# Fitting a minibinder to Tabinhibitin 3

The starting design is a 65-residue minibinder built from strands and a helix, and it has no well-defined resting place on its target, Tabinhibitin 3 from the horsefly Tabanus yao. All structures and binding changes described here are computational predictions rather than observations.

Target sequence: VDYCRLSCPEGRDHVGCRNAGFGAHCGSNPQTPKLHQEHIKMVLQKTNWLRGVVAEGSFCYPKAARMPVLVWDDDLANLASLHTKGCVTETNKCRSTERFHSPGQSSYEISGDTLPSAMDILNFALRDWYLQKDNLTRKDIGSYPAGEDKGLKNMANLISDKVTAIGCGLTHWEEGKLKRALFTCNFSSSNVPGHPIYQRGDNFATKCAKTHPYYKSLCNSDEHIKPNNNV

Starting binder sequence: MEVRRLGDNSREFRLGGFLITLTRKPDGSVKFHYRRLDNASSSDPDSLRRAFDFAIDAFLRFVRQ

Structure prediction before any mutation:
Amino acid sequence: VDYCRLSCPEGRDHVGCRNAGFGAHCGSNPQTPKLHQEHIKMVLQKTNWLRGVVAEGSFCYPKAARMPVLVWDDDLANLASLHTKGCVTETNKCRSTERFHSPGQSSYEISGDTLPSAMDILNFALRDWYLQKDNLTRKDIGSYPAGEDKGLKNMANLISDKVTAIGCGLTHWEEGKLKRALFTCNFSSSNVPGHPIYQRGDNFATKCAKTHPYYKSLCNSDEHIKPNNNV
Amino acid sequence: MEVRRLGDNSREFRLGGFLITLTRKPDGSVKFHYRRLDNASSSDPDSLRRAFDFAIDAFLRFVRQ
């Protein structure tokens, strides 16, 4: 896909267009290691486990009528990796793919005298995002809040029933003696203020065409879900 | 575990042979910095992960008030 020709909201530059190098904030010795199958499997297992327990009504949340299982998407992952090469958490660059016009995004930063393994960094990030459940209420699930994030955006990304795919990337670099890393995941949909994060139901999966054979609280990977493409 | 307040959104934890600093950023993400204390033995390969798990759990309780 030629991201230089992909239409972006508000005419923003695309993260995948003429952006092969490391950003100015990357200090020294920046590297973007490839995530291996074991990393991908762990991310999928943890996120699908979480979505399953949420669909079943854990954490005093409503049951989810049509929560799909997540699969890995290489385009979302490639764009997450390119985002991390900027070595900054936030950017105004577009991250659309052909299939997903408005991907959601979550990021995690770590620094120290040394860096933990990539597997540890990924686990730390997923735990950080999951623990935002303590800020995400039943009211928020029914109507995603507008305005500045109150520390719930990352959990909302993990449990959106409009998200069917995830892809992540990792960059690490040095600033003097300080080692730094940025881990970012793109989600196939963004949450929309005023709209539900997921559709509640009297029981899980009642609106799935078919449940997943392993994650039985979730819709199968071929469930037809339209992502939020507004904005 | 010893905890020191560095600011409204930042805490320092001393545990498990590490000095861990957690800072909640305006976007809700948590910046993680750590340093291994020079005299601490690092004989357990999972020690950083366990220290982080304790620190992040305690930290999020501190900043949600």
């Amino acid at each position: 896909v030629d991201y230089c020709r992909l239409s972006c909201p508000e005419g923003r530059d695309h993260v995948g267009c003429r952006n092969a190098g490391f950003g100015a904030h990357c200090g020294s010795n920046p590297q973007t290691p490839k995530l291996h199958q074991e990393h991908i499997k762990m991310v999928l297992q943890k996120t699908n486990w979480l979505r399953g327990v949420v669909a079943e009504g854990s954490f005093c949340y409503p049951k989810a009528a049509r929560m799909p299982v997540l699969v890995w998407d290489d385009d979302l992952a490639n764009l997450a990796s390119l985002h991390t090469k900027g070595c900054v958490t936030e950017t105004n660059k577009c991250r659309s793919t052909e299939r997903f016009h408005s991907p959601g995004q979550s990021s995690y930063e770590i620094s120290g005298d040394t860096l933990p393994s990539a597997m540890d960094i990924l686990n730390f990030a997923l735990r950080d995002w999951y623990l935002q459940k303590d800020n995400l209420t039943r009211k928020d699930i029914g109507s995603y809040p507008a305005g500045e994030d109150k520390g719930l955006k990352n959990m909302a990304n993990l449990i959106s029933d409009k998200v069917t795919a995830i892809g992540c990337g990792l960059t690490h670099w040095e600033e003097g003696k300080l080692k730094r890393a940025l881990f970012t995941c793109n989600f196939s949909s963004s949450n929309v203020p005023g709209h539900p994060i997921y559709q509640r139901g009297d029981n899980f999966a009642t609106k799935c065409a078919k449940t997943h054979p392993y994650y039985k609280s979730l819709c199968n990977s071929d469930e037809h879900i339209k992502p939020n493409n507004n904005v | 575990m010893e905890v020191r307040r560095l600011g409204d959104n930042s805490r320092e934890f001393r545990l498990g042979g590490f000095l861990i600093t957690l800072t909640r950023k305006p976007d809700g993400s948590v910046k993680f910095h750590y340093r291994r204390l020079d005299n601490a033995s690092s004989s357990d390969p999972d020690s950083l992960r366990r220290a982080f798990d304790f620190a992040i759990d305690a930290f999020l309780r501190f900043v949600r008030q």

Each candidate adds mutations to the working design, the best binder so far, and is compared with it. While a design lacks a reliable placement, its residues have no assignable target contacts.

## The binder's strands, loops and helix

The first candidate, Phe32Tyr/Arg49Val/Arg64Ser, adds a hydroxyl to a ring on the binder's fourth strand and removes arginines from the helix and a loop. The predicted interaction stays just as poor, with no settled placement, so the starting sequence remains the working design.

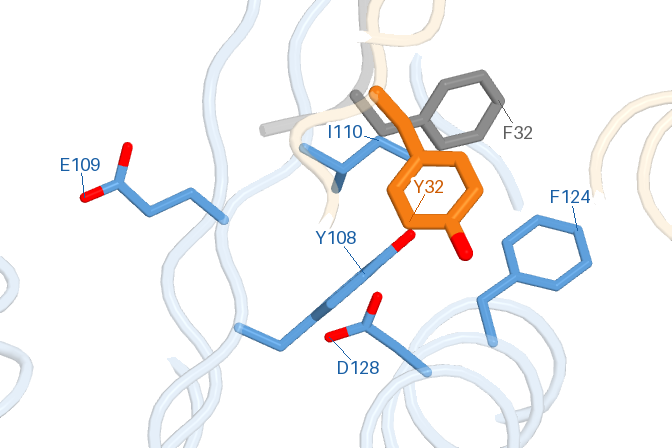
Phe32Tyr, with the old side chain in gray, the new one in orange, and target residues Tyr108, Glu109, Ile110, Phe124 and Asp128 in blue. The close-ups each come from a single predicted structure, whose polar contacts are dashed; the discussion ignores those that don't recur across predictions.

Arg11Tyr trades a positive charge on the second strand for an aromatic ring. This candidate scores level with the working design and is dropped.

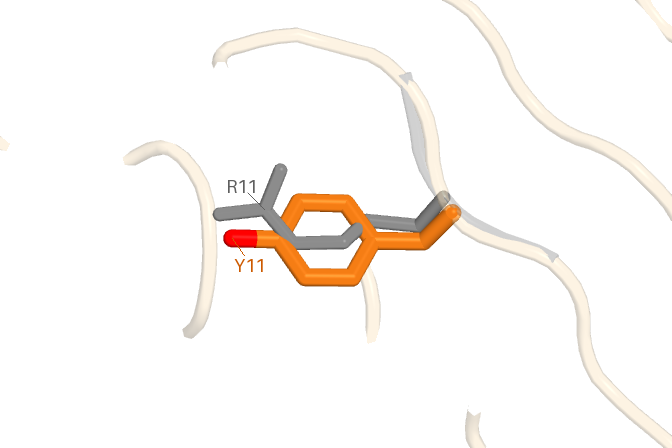
Arg11Tyr, with no target residue near enough to draw.

Arg24Leu/Phe32Met/Arg36Pro takes arginines off the third and fourth strands and swaps the ring at position 32 for a flexible chain. The modelled interaction is no stronger, and the binder's position remains uncertain.

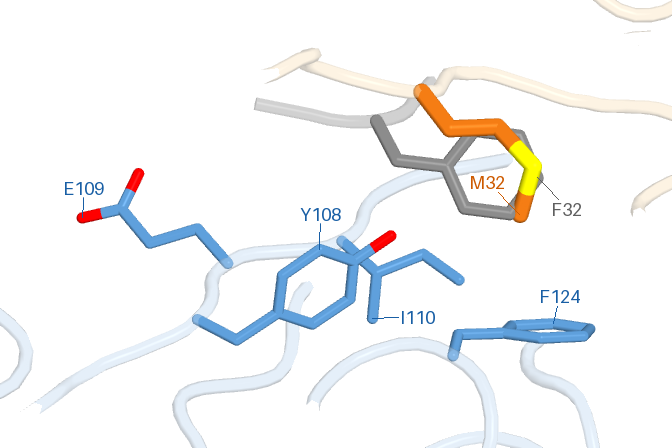
Phe32Met beside target residues Tyr108, Glu109, Ile110 and Phe124.

Arg36Pro alone removes a charge and constrains the backbone of the fourth strand. It makes no difference to the prediction.

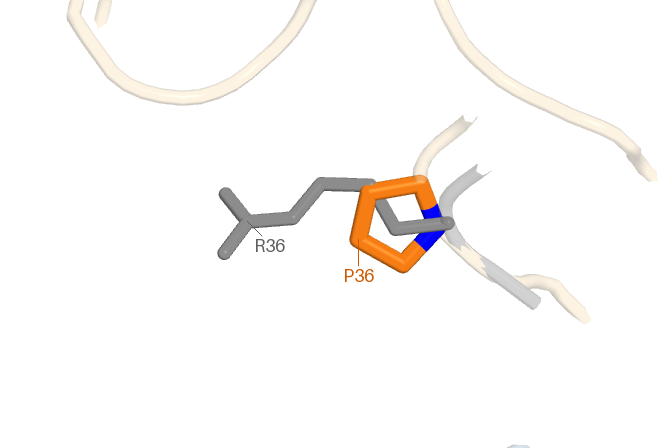
Arg36Pro, with no target residue within drawing distance.

His33Tyr puts a larger aromatic side chain on the same strand. The complex is predicted to be no more stable, so histidine stays.

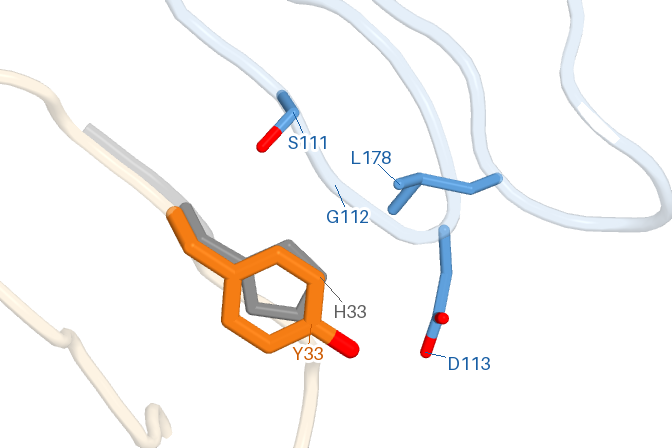
His33Tyr with target residues Ser111, Gly112, Asp113 and Leu178.

In a binder loop, Pro26Trp replaces a rigid residue with a broad ring system. The candidate scores as poorly as the working design, and the added surface brings no dependable contacts.

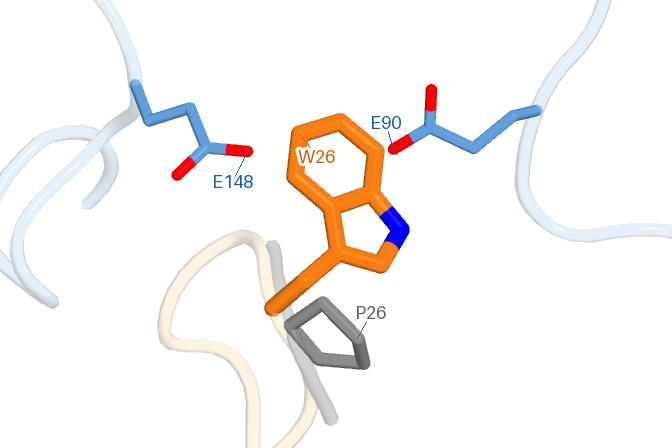
Pro26Trp near target residues Glu90 and Glu148.

Phe32Tyr/Arg64Trp pairs tyrosine on the fourth strand with tryptophan near the binder's C-terminus. Predicted binding is unchanged, and neither mutation is kept.

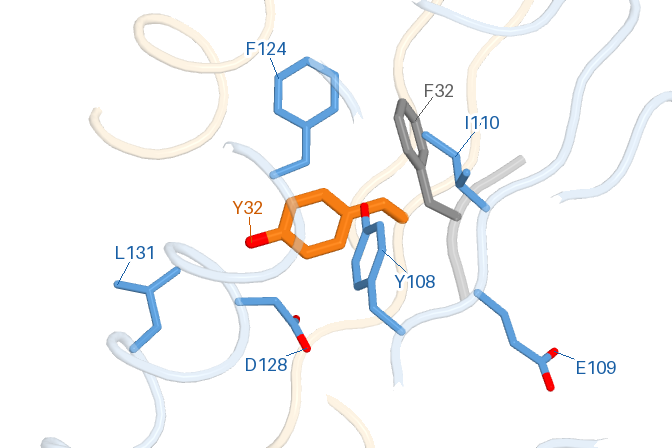
Phe32Tyr among target residues Tyr108, Ile110, Phe124, Asp128 and Leu131.

Phe32His/His33Thr/Phe52Ile gives the fourth strand a smaller, polar ring and a threonine, while replacing a helix ring with a branched side chain. The modelled interaction remains equally weak, again without a clear placement.

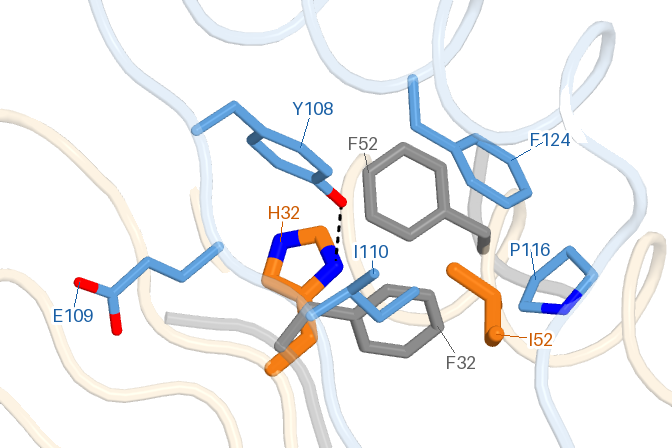
Phe32His and Phe52Ile with target residues Tyr108, Ile110, Pro116 and Phe124.

Arg24Leu/Ile56Leu makes a third-strand position hydrophobic and shifts the branch point of a helix side chain. The pair scores neither above nor below the working design and is set aside.

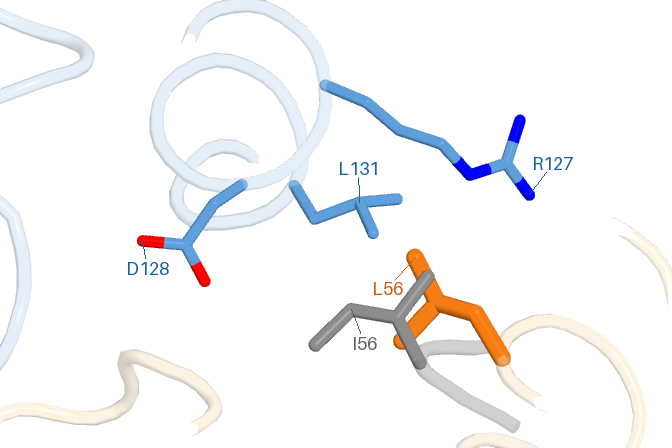
Ile56Leu beside target residues Arg127, Asp128 and Leu131.

## Along the binder's fourth strand

Val30Tyr/Arg35His enlarges one side chain on this strand and shortens another. The prediction does not move, leaving the starting sequence in place.

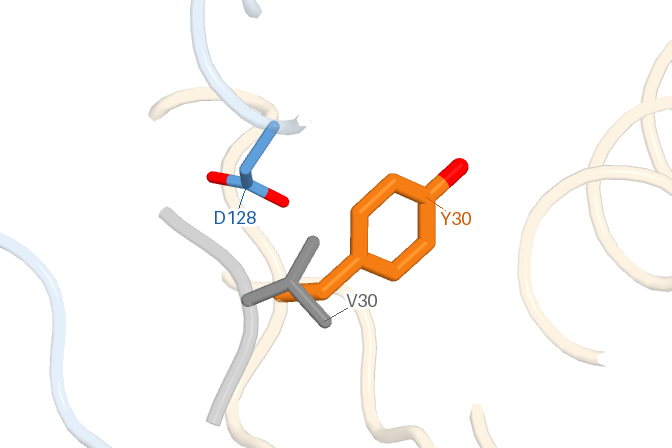
Val30Tyr near target residue Asp128.

Val30Ala/Phe32Ala trims two side chains on the same face of the strand to methyl groups; neither old residue has an assignable contact. The modelled interaction gets stronger, and this becomes the working design.

The binder now has a defined position. Its Ala30 rests against target Tyr108 and forms a backbone-to-backbone hydrogen bond with Glu109. Its Ala32 lies against target Ile110 and pairs its backbone with those of Glu109 and Ser111. This is how neighbouring strands join in a sheet, which requires a close approach. Smaller side chains probably allow that approach, although this candidate cannot divide the credit between the mutations.

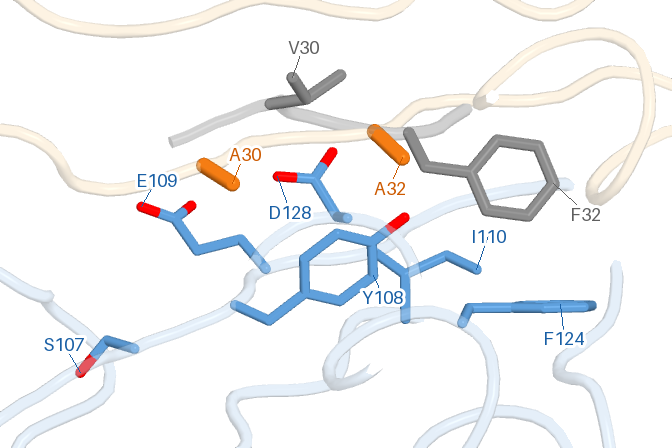
Val30Ala and Phe32Ala with target residues Tyr108, Glu109, Ile110, Phe124 and Asp128.

Ala32Met lengthens the side chain that meets target Ile110, on the residue whose backbone pairs with Glu109 and Ser111. The mutation is predicted to destabilize the complex, so alanine stays.

With methionine, the binder loses its defined placement. Lack of room is the likely cause, since even a flexible, hydrophobic side chain can hold two backbones apart. That reading fits the earlier designs with phenylalanine, tyrosine, histidine or methionine here, none of which settles on the target, though they also differ elsewhere.

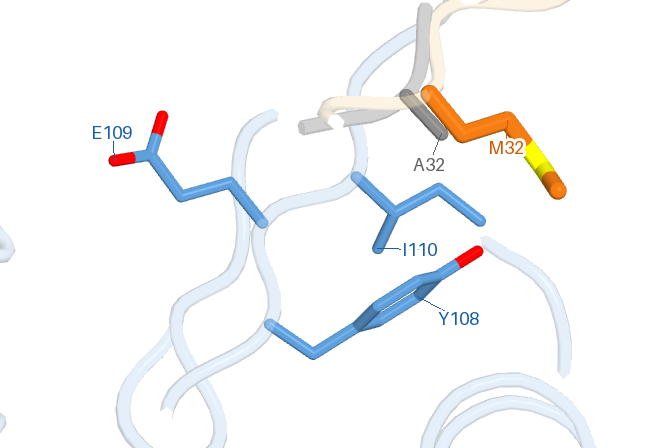
Ala32Met beside target residues Tyr108, Glu109 and Ile110.

## Charged residues around the paired strands

Lys25His/Arg36Ser/Arg64Thr replaces three positively charged binder residues. Lys25, on the third strand, forms salt bridges with target Glu90 and Glu109. Arg36 hydrogen-bonds through its backbone to target Asp113, and Arg64 lies against target Asp134 in a salt bridge. The candidate scores below the working design and is discarded.

No reliable placement survives. Losing positive charges opposite acidic target residues is a plausible reason, but no single mutation can be blamed.

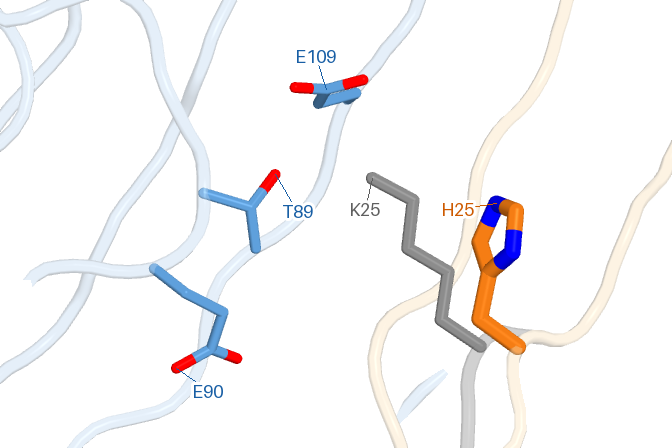
Lys25His with target residues Thr89, Glu90 and Glu109.

## Where helix meets helix

Leu60His puts a polar ring on the binder's helix, where leucine touches Leu131 on a target helix. The modelled interaction gets much stronger, and His60 joins the two alanines in the working design.

Histidine keeps the contact with target Leu131, extends the packing to Asp128 and Gln132, and hydrogen-bonds to both the side chain and the backbone of Asp128. This patch mixes hydrophobic and polar groups. Histidine probably suits it because its ring can pack while also making hydrogen bonds, which a leucine side chain cannot do.

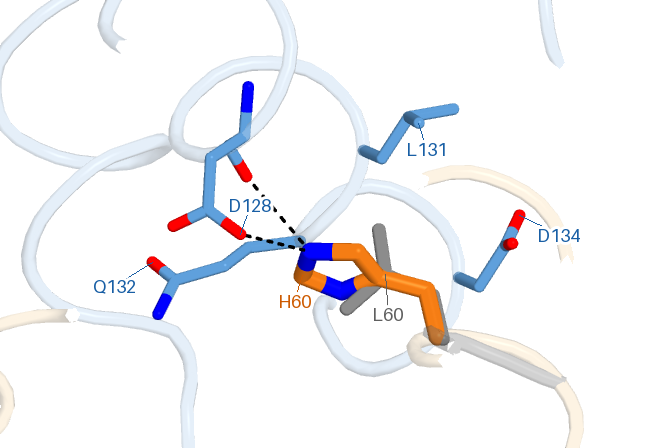
Leu60His among target residues Asp128, Leu131, Gln132 and Asp134.

Leu22Phe/Asp53Ala/Ile56Leu alters the third strand and the helix. Binder Leu22 has no consistent target contact, Asp53 lies against target Arg127 in a salt bridge, and Ile56 touches target Phe124, Arg127 and Asp128. Together the mutations are predicted to stabilize the complex, and all are kept.

Phe22 only grazes target Tyr108. Ala53 still touches Arg127 without the salt bridge, while Leu56 keeps Arg127 and Asp128 and exchanges Phe124 for Leu131. Contacts shift elsewhere too. Binder Lys25 now packs against target Glu109, and His60 loses its bond to the Asp128 backbone. Binder Ala30 gives up its Tyr108 packing and Glu109 pairing, and its backbone instead hydrogen-bonds to Tyr108 and Asp128.

The binder may be settling into a better fit, but these mixed gains and losses do not clearly explain the result or single out a mutation. Ile56Leu also appears earlier, alongside Arg24Leu, without benefit, so any contribution it makes may depend on the binder already being seated.

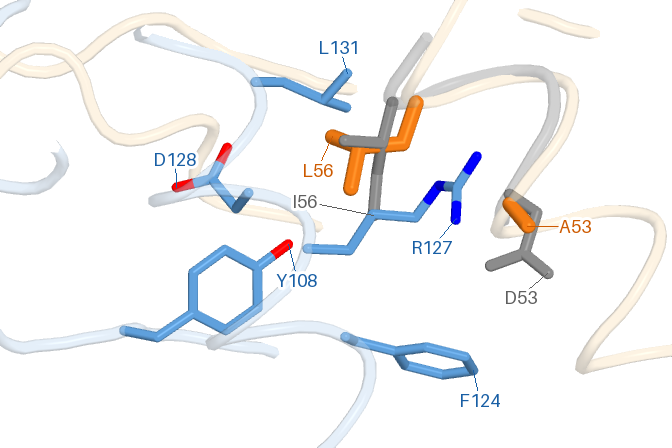
Ile56Leu and Asp53Ala with target residues Tyr108, Phe124, Arg127, Asp128 and Leu131.

## The interface as a whole

The best design overall is Leu22Phe/Val30Ala/Phe32Ala/Asp53Ala/Ile56Leu/Leu60His. Its predicted binding is far stronger than that of the starting design, and its interface is modelled with confidence.

Final binder sequence: MEVRRLGDNSREFRLGGFLITFTRKPDGSAKAHYRRLDNASSSDPDSLRRAFAFALDAFHRFVRQ

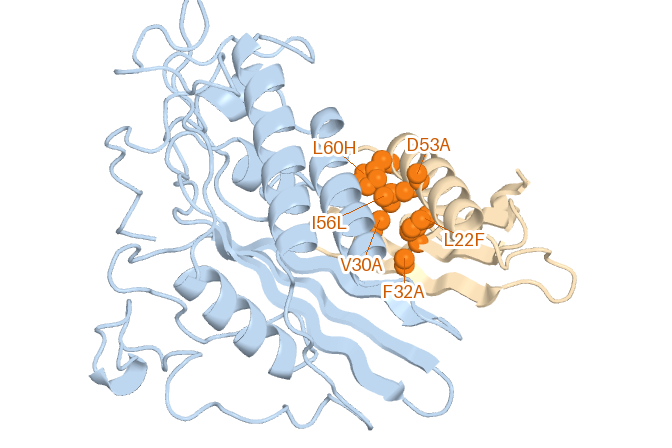
The whole final complex, with the target in pale blue, the binder in pale orange, and side chains that differ from the start as orange spheres.

The predictions favor a binder that lays a strand alongside target Glu109 to Ser111. Binder Ala32 and Tyr34 supply the backbone pairing, while the side chains of His33 and Tyr34 hydrogen-bond to target Ser111 and Thr114, respectively. A very small side chain is preferred at position 32. Alanine at position 30 accompanies it, though its separate value is untested.

On the binder's helix, the clearest preference is for histidine at position 60, where it can both pack and hydrogen-bond at target Asp128. Hydrophobic residues fill out this face: Leu48 meets target Pro116, Phe52 meets Tyr108, Ile110 and Phe124, and Leu56 meets Arg127, Asp128 and Leu131. Complementary charges surround them, with binder Lys25 and Lys31 at target Glu109, Arg49 at Asp120, and Asp57 at Arg127, although none is tested alone.

The predictions argue against bulk at position 32 and against stripping the positive residues at 25, 36 and 64 together. They favor close backbone pairing, matched charges, and a hydrophobic helix face that turns polar at position 60.